User: What surface does this nanobody cover on its target, a DUF4296 domain-containing protein from Chitinophagaceae?

Target: MRFLFLSLFFLFSCSGEVPKGVLPPKKMEAVLYDVIRADEWVDFASLQDSTFRKFSKRTALYDSVFRLHSISKDDYRKSMSFYQGRPDLLKEILGSLKAKSDTALKRLNDTTKHL

Starting nanobody: EVQLVESGGGLVQPGGSLRLSCAASGYTFGILIYGWYRQAPGKGREFVAAIFLDGSTSYADSVKGRFTISRDNSKNTVYLQMNSLRAEDTAVYYCAALAFMTPPYDYWGQGTQVTVSS

A model of the two together, with the target as the first chain:
């Protein structure tokens, strides 16, 4: 029996599950949470202000979120591409985000009454 | 943590003006959106105005052209200039901040009363 098989198994078990240049799952979750909240605010504002420019405002707000998290737009895009091809990892991130998003949406509805 | 303190409310006649101030203190680095909301007696809280980090603004259609939101970053203060006031503008006005990265993610002041009455 070859111990090489055991070594390969340990490498897969101990390796980081994301490639270099891809945000780890916990970092990706934190970034996505803020991106989702930015989207919700832009959508809310567009319902209240008939002259609101969603696309440019969304872009500017995303750039600010990325800056706060010390990541680039390219880091985000590469990470999204990776997780879209890994539904096992994406499911865990989205499950955690759903709980956070439900709490944030409830808070917005309680305070604005327009949602 | 962020604290927001409103001031400048009061009693004013229809057609008059008031300027509300919202002083922000604490860790304000992650605040990307400041807003003004109002709540009239027996009604839900409604959006009035917002100012974004890039200086752009948004207004509810009911106040557009009469109200102006602005900010002075050197004072960590947000203003709401309210002109051509009407009875329906009577409400408690709240300053709010939408923060990112740092929970809690939304901060609210205690409110300041604006009463428009002859």
């Amino acid at each position: 029996m070859r111990f090489l098989f055991l070594s390969l198994f340990f490498l897969f078990s101990c390796s980081g599950e994301v490639p270099k240049g891809v945000l780890p799952p916990k970092k990706m979750e934190a970034v996505l949470y803020d991106v989702i909240r930015a989207d919700e605010w832009v959508d809310f504002a567009s319902l209240q202000d008939s002259t609101f420019r969603k696309f440019s405002k969304r872009t500017a707000l995303y750039d600010s979120v990325f800056r706060l998290h010390s990541i680039s737009k390219d880091d985000y895009r590469k990470s999204m591409s990776f997780y879209q091809g890994r539904p096992d990892l994406l499911k865990e991130i989205l499950g955690s985000l759903k709980a956070k998003s439900d709490t944030a949406l409830k808070r917005l509805n309680d305070t604005t009454k327009h949602l | 943590e962020v604290q927001l303190v409103e001031s400048g409310g009061g009693l004013v006649q229809p057609g008059g003006s008031l300027r509300l101030s919202c002083a922000a203190s604490g860790y304000t680095f992650g605040i990307l959106i400041y807003g003004w909301y109002r709540q009239a007696p027996g009604k839900g809280r409604e959006f009035v105005a917002a100012i974004f980090l890039d200086g752009s603004t948004s207004y509810a259609d009911s106040v557009k052209g009469r109200f102006t939101i602005s900010r002075d970053n050197s004072k960590n203060t947000v203003y709401l200039q309210m002109n051509s006031l009407r009875a329906e503008d009577t409400a408690v006005y709240y300053c709010a901040a939408l923060a990112f990265m740092t929970p809690p993610y939304d901060y609210w002041g205690q409110g300041t009363q604006v009463t428009v009455s002859s």

Advisor: It covers a mostly helical face, running from target Y33, D34 and R37 past W41 and F44, through the loop from D49 to F52, and on from K57 to H69. That surface mixes aromatic and aliphatic side chains with charged ones. The binder meets it with all three CDRs and some framework residues. Every structure and binding outcome here is a prediction from modelled complexes, not a measurement.

Numbering is sequential along each chain, with no antibody scheme. Each step mutates the binder and is compared with the parent sequence, the best design so far.

User: What happens with A50F and Y105H?

Advisor: The pair ranks far worse and is dropped. In the parent, CDR2 residue A50 lies against target W41, while Y105 in CDR3 rests on target Y33 and R37 and hydrogen-bonds to R37 through its backbone. The variant has no reliable pose. Phenylalanine may crowd W41, or histidine may offer too little surface.

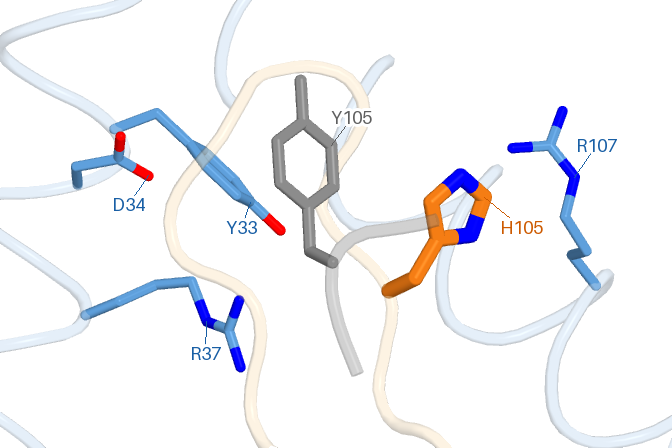
Y105H beside target Y33, D34, R37 and R107, with the old side chain gray, the new one orange and target residues blue. Throughout, dashed lines are the polar contacts of just the one model drawn; the text counts only contacts that most of the models share.

User: And G30V with Y59Q?

Advisor: Predicted affinity is much lower, with no dependable pose, so the parent stays. G30 in CDR1 only grazes target L68, and Y59 in CDR2 bonds to target D49 through its backbone, which glutamine could also do. The contacts don't explain the loss, though valine might restrict a loop that needs glycine's flexibility.

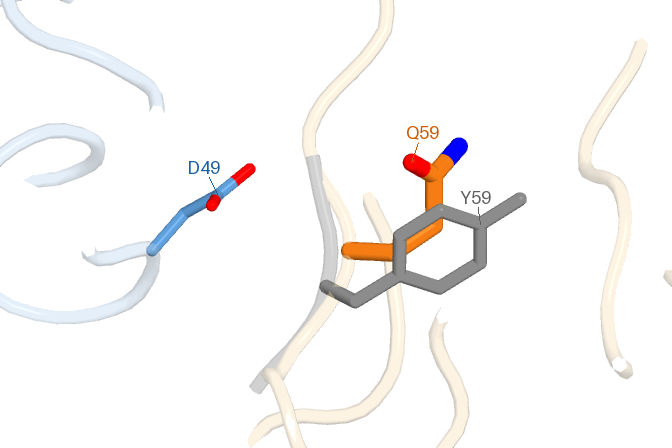
Y59Q near target D49.

User: What does L98I do?

Advisor: It ranks better and becomes the parent sequence. This CDR3 position sits against target W41 with either side chain. Elsewhere, binder F52 trades target K57 for A45 and L61, and binder S56 settles against K57, while binder I33 leaves L61 and Y37 leaves F44. Isoleucine's branching may subtly reseat the binder.

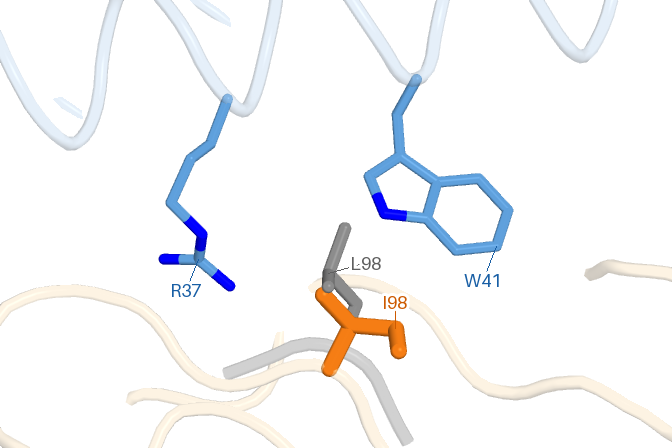
L98I with target R37 and W41.

User: How does S56T fare?

Advisor: The modelled interface deteriorates, so serine stays. In CDR2, S56 both touches and hydrogen-bonds to target K57, whereas threonine only touches it. Binder F52 and S58 also leave target A45, although S58 gains a bond to target D49. The added methyl group may turn the hydroxyl away from the lysine.

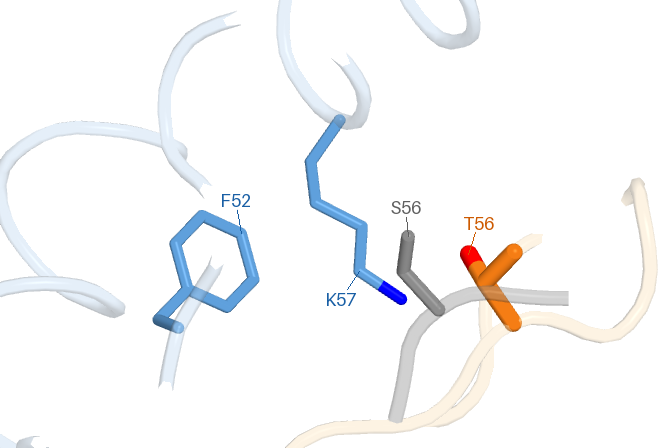
S56T with target F52 and K57.

User: What about G30V with F52K?

Advisor: This variant is far less likely to bind, by the model, and is set aside without a credible pose. Binder F52, in CDR2, nestles among target W41, A45, F52 and L61, a nonpolar patch that probably suits a charged lysine poorly. But G30V, at the fringe by target L68, appears in an earlier losing pair too and could share the blame.

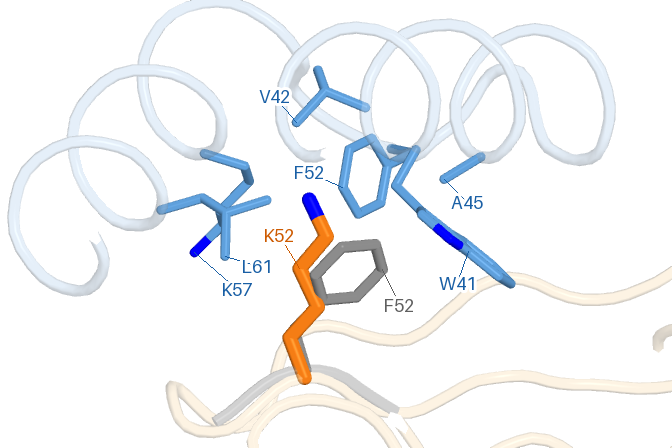
F52K, with the variant overlaid on the parent's pose, among target W41, V42, A45, F52, K57 and L61.

User: What comes of S58E?

Advisor: It is predicted to diminish binding sharply and is not kept. S58 in CDR2 fits against target A45 and hydrogen-bonds to its backbone. With glutamate, no convincing pose emerges. The longer side chain may not fit, and its negative charge could repel nearby target D49.

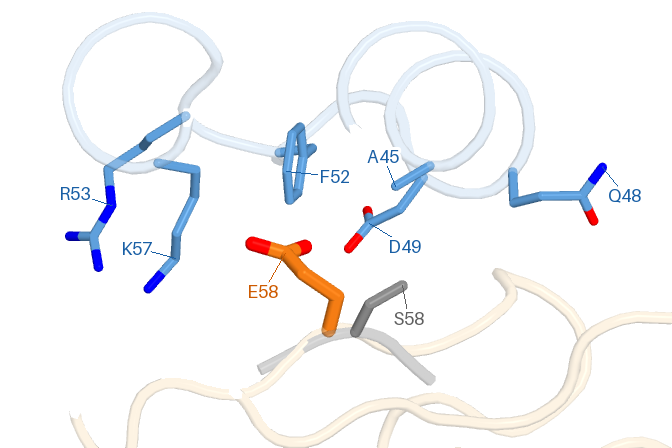
S58E with target A45, Q48, D49, F52, R53 and K57.

User: And S58Y together with I98W?

Advisor: They rank worse, leaving the parent in place. Tyrosine gives up serine's bond to target A45 and leans on target F52 and K57, while tryptophan still meets target W41. Binder F52 loses A45, and binder K64 loses packing against target D49. Either large ring may disturb the fit.

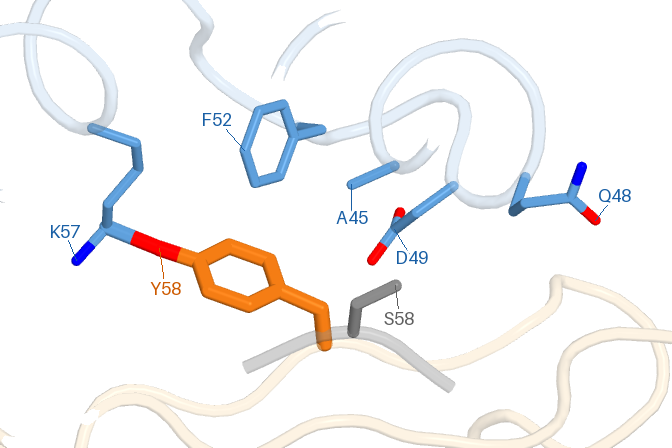
S58Y with target A45, Q48, D49, F52 and K57.

User: What is the effect of D54I?

Advisor: Predicted affinity falls steeply, so aspartate stays. D54 in CDR2 forms a salt bridge with target K57, which isoleucine cannot do, and the variant lacks a reliable pose. The charge pairing probably helps here, though aspartate may also support the loop's turn.

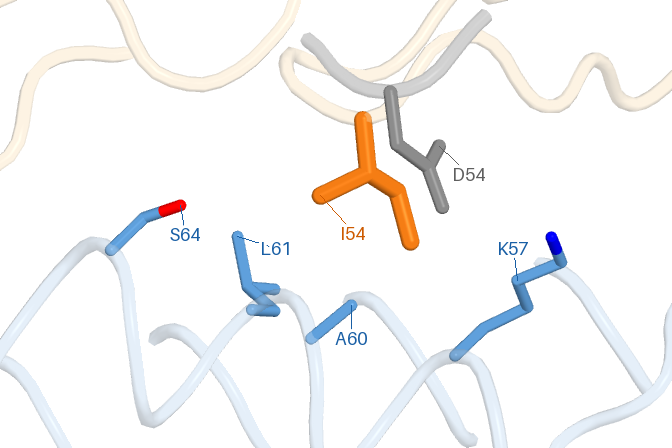
D54I, with the variant overlaid on the parent's pose, near target K57, A60, L61 and S64.

User: How do F52H and A99R turn out?

Advisor: They rank far worse and are discarded. Binder F52 had filled the patch around target W41, and CDR3 residue A99 had a backbone bond to target R37. Now the binder docks differently: H52 meets target K98, S101 and D102, and R99 forms salt bridges with target D39 and D43. A more polar ring, or an arginine facing R37, may disfavor the original site.

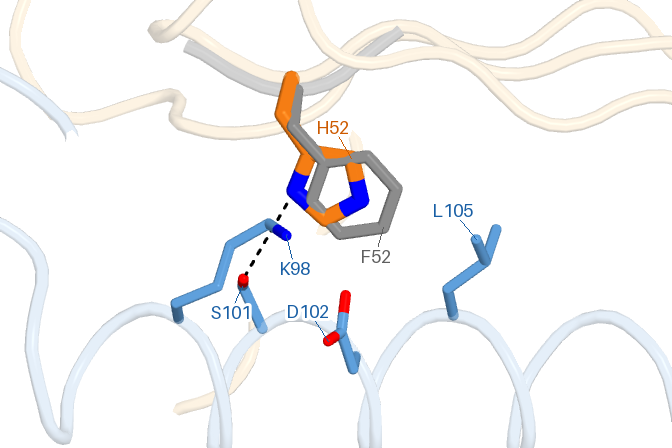
F52H, with the parent overlaid on the variant's pose, near target K98, S101, D102 and L105.

User: What about L53H with M101G?

Advisor: The modelled interface improves, and both mutations enter the parent sequence. In CDR2, L53 only brushes target S64 and R67, whereas histidine lies against target L61 and S64 and hydrogen-bonds to S64. In CDR3, glycine gives up methionine's packing on target L68 and H69 but retains the backbone bond to target D34. Histidine's contacts could explain the gain, but neither mutation is tested alone.

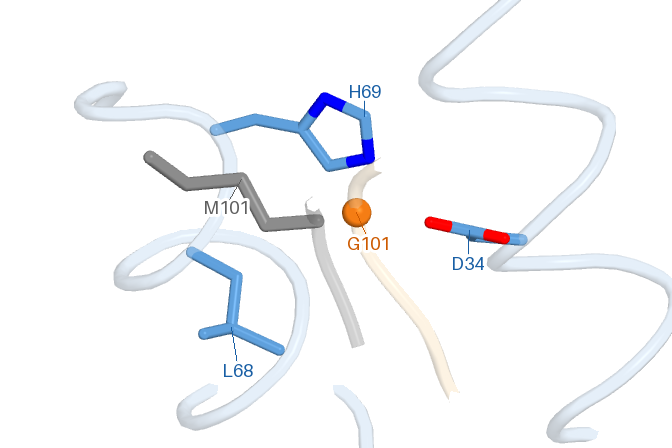
M101G with target D34, L68 and H69.

User: And I33L with F100I?

Advisor: The result is a far worse rank, and neither is kept. Position 33 in CDR1 still touches target W41. In CDR3, F100 lies among target D34, R37, A38 and V65, but isoleucine keeps only D34 and moves toward L68 and H69. Binder L32 loses L68 and H53 loses L61, despite some new packing on W41. Vacating the ring's site is a plausible cause, though I33L may contribute.

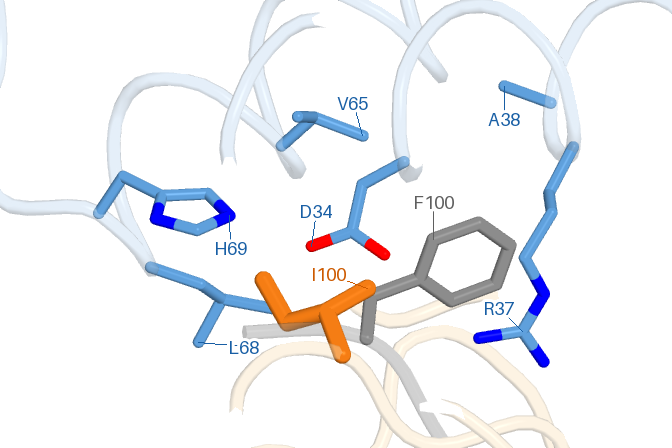
F100I with target D34, R37, A38, V65, L68 and H69.

User: What do L32I and S58K do?

Advisor: By the model, they make binding much less likely, so the parent stands. L32 in CDR1 spans target L61, S64 and L68, and S58 bonds to the backbone of target A45. No trustworthy pose remains. Isoleucine may fit the helix poorly, but every larger residue tried at binder position 58 comes in a losing variant, which suggests limited room.

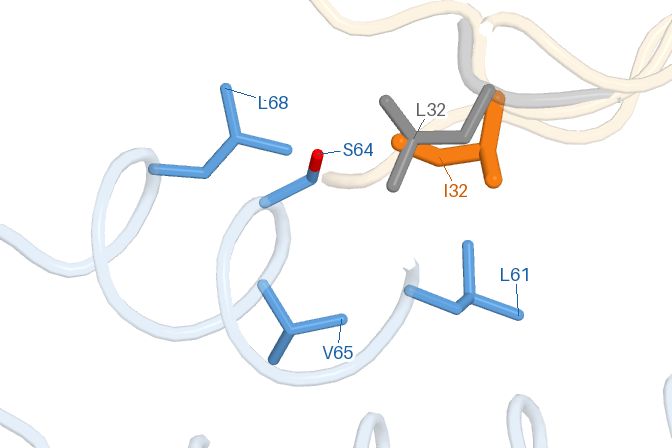
L32I, with the variant overlaid on the parent's pose, near target L61, S64, V65 and L68.

User: How about I98N with G101L?

Advisor: This pair is predicted to boost binding and is carried forward. Asparagine stays against target W41, as isoleucine did, and adds a hydrogen bond to it. Leucine keeps the backbone bond to target D34 and reaches target H69. Binder L32, I33 and F47 gain packing on target V65, L61 and W41 respectively, while binder F52 leaves A45 and H53 loses L61 and its S64 bond. Either mutation could account for the gain.

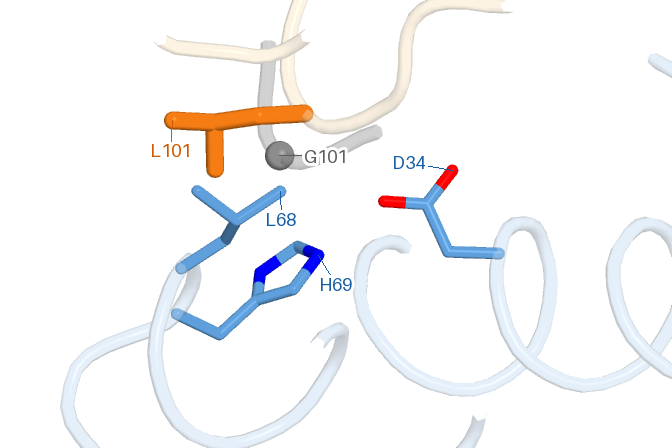
G101L with target D34, L68 and H69.

User: What follows from D54E and L101F?

Advisor: Predicted affinity is far lower, and both are rejected. By now binder D54 only skims target A60, while L101 meets target D34 and H69. The variant has no settled pose. A rigid ring may not fit where methionine, glycine and leucine do, or the longer glutamate may upset the CDR2 turn.

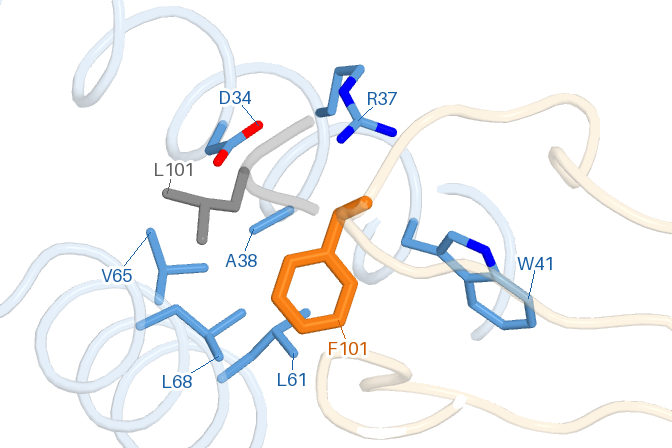
L101F, with the variant overlaid on the parent's pose, near target D34, R37, A38, W41, L61, V65 and L68.

User: And A99D with F100Y?

Advisor: The modelled interface deteriorates badly, so the parent is retained. The pose shifts: A99's backbone bond to target R37 goes, D99 finds no lasting partner, and Y100 merely brushes target W41, away from F100's site. Binder T57 and D61 lose backbone bonds to target K57 and Q48. Aspartate may be repelled by target D34, or tyrosine's hydroxyl may lack room.

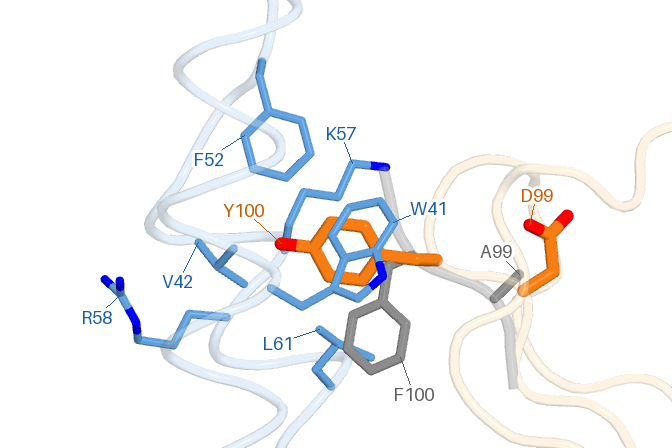
F100Y and A99D, with the parent overlaid on the variant's pose, near target W41, V42, F52, K57, R58 and L61.

User: What if F100Y comes with L101R?

Advisor: That also ranks far worse and is dropped, with no reliable pose. In the parent, F100 sits by target A38 and V65, and L101 by target H69. Both tyrosine variants lose, suggesting that the site disfavors a hydroxyl, although arginine's length and charge could also be responsible here.

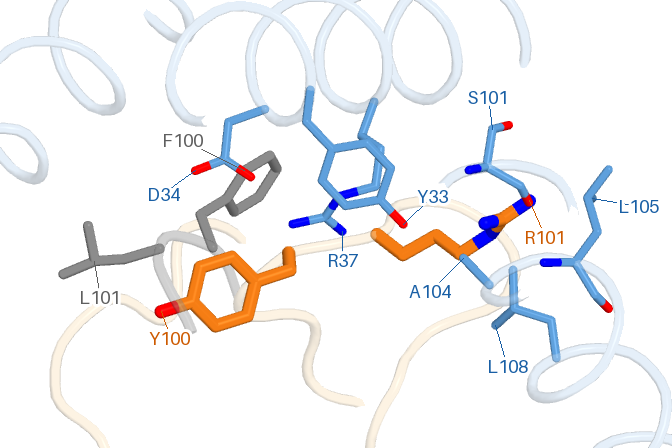
F100Y and L101R, with the variant overlaid on the parent's pose, near target Y33, D34, R37, S101, A104, L105 and L108.

User: What does Y59S change?

Advisor: The ranking is essentially unchanged, and the parent keeps tyrosine. Serine makes the same backbone bond to target D49, and binder K64 gains packing on target T51. The ring seems dispensable, which casts more suspicion on G30V in the earlier Y59Q pair.

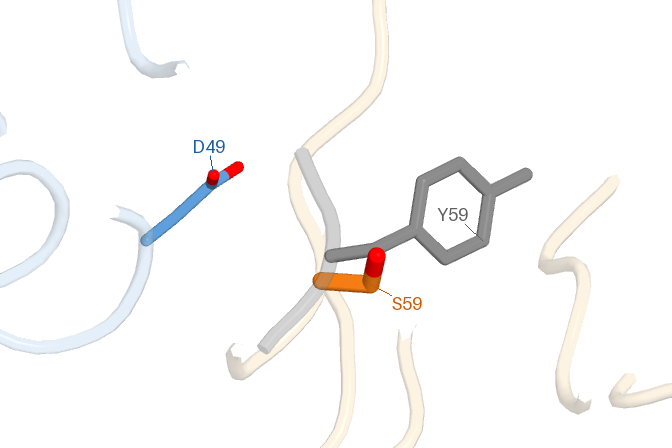
Y59S near target D49.

User: Which design comes out best overall?

Advisor: The one carrying L53H, L98N and M101L relative to the start. It ranks far better than the starting nanobody, and its interface is predicted with confidence.

Final nanobody: EVQLVESGGGLVQPGGSLRLSCAASGYTFGILIYGWYRQAPGKGREFVAAIFHDGSTSYADSVKGRFTISRDNSKNTVYLQMNSLRAEDTAVYYCAANAFLTPPYDYWGQGTQVTVSS

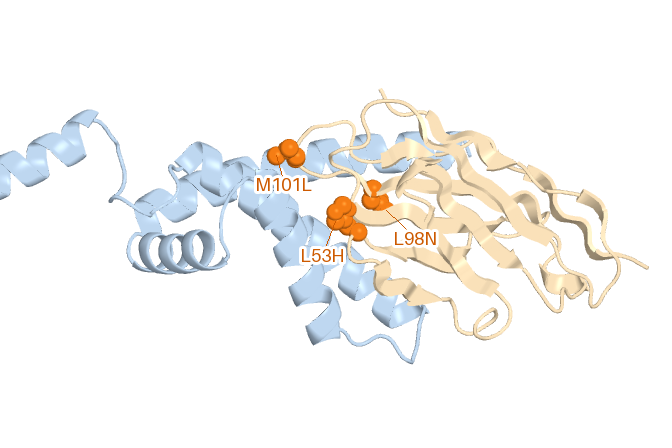
The whole final complex, with the target pale blue, the binder pale orange and side chains that differ from the start as orange spheres.

User: So what does this target want from a binder?

Advisor: The predictions favor a largely nonpolar cover for target W41, made by binder I33, F47, A50 and F52. Beside it, position 98 does well with a medium-sized side chain, either isoleucine or hydrogen-bonding asparagine. They also favor binder L32 along the helix bearing target L61 and L68, phenylalanine at 100 by target A38 and V65, and Y105 against target Y33 and R37.

Backbone bonds tie binder 99 to target R37, 101 to D34, and 59 to D49, and the latter two positions allow some side-chain variety. Framework D61 and K64 hold the target's D49 loop, though neither is varied. In CDR2, the predictions favor aspartate at 54 and small serines at 56 and 58. H53 is retained, but its early contacts fade, leaving its role uncertain.

The clearest mutations to avoid are D54I, S58E and, less severely, S56T, each tested alone. Valine at 30, bulk at 50, polar replacements at 52, charge at 99, substitutes for F100, and phenylalanine or arginine at 101 also look unfavorable, but that evidence comes only from pairs.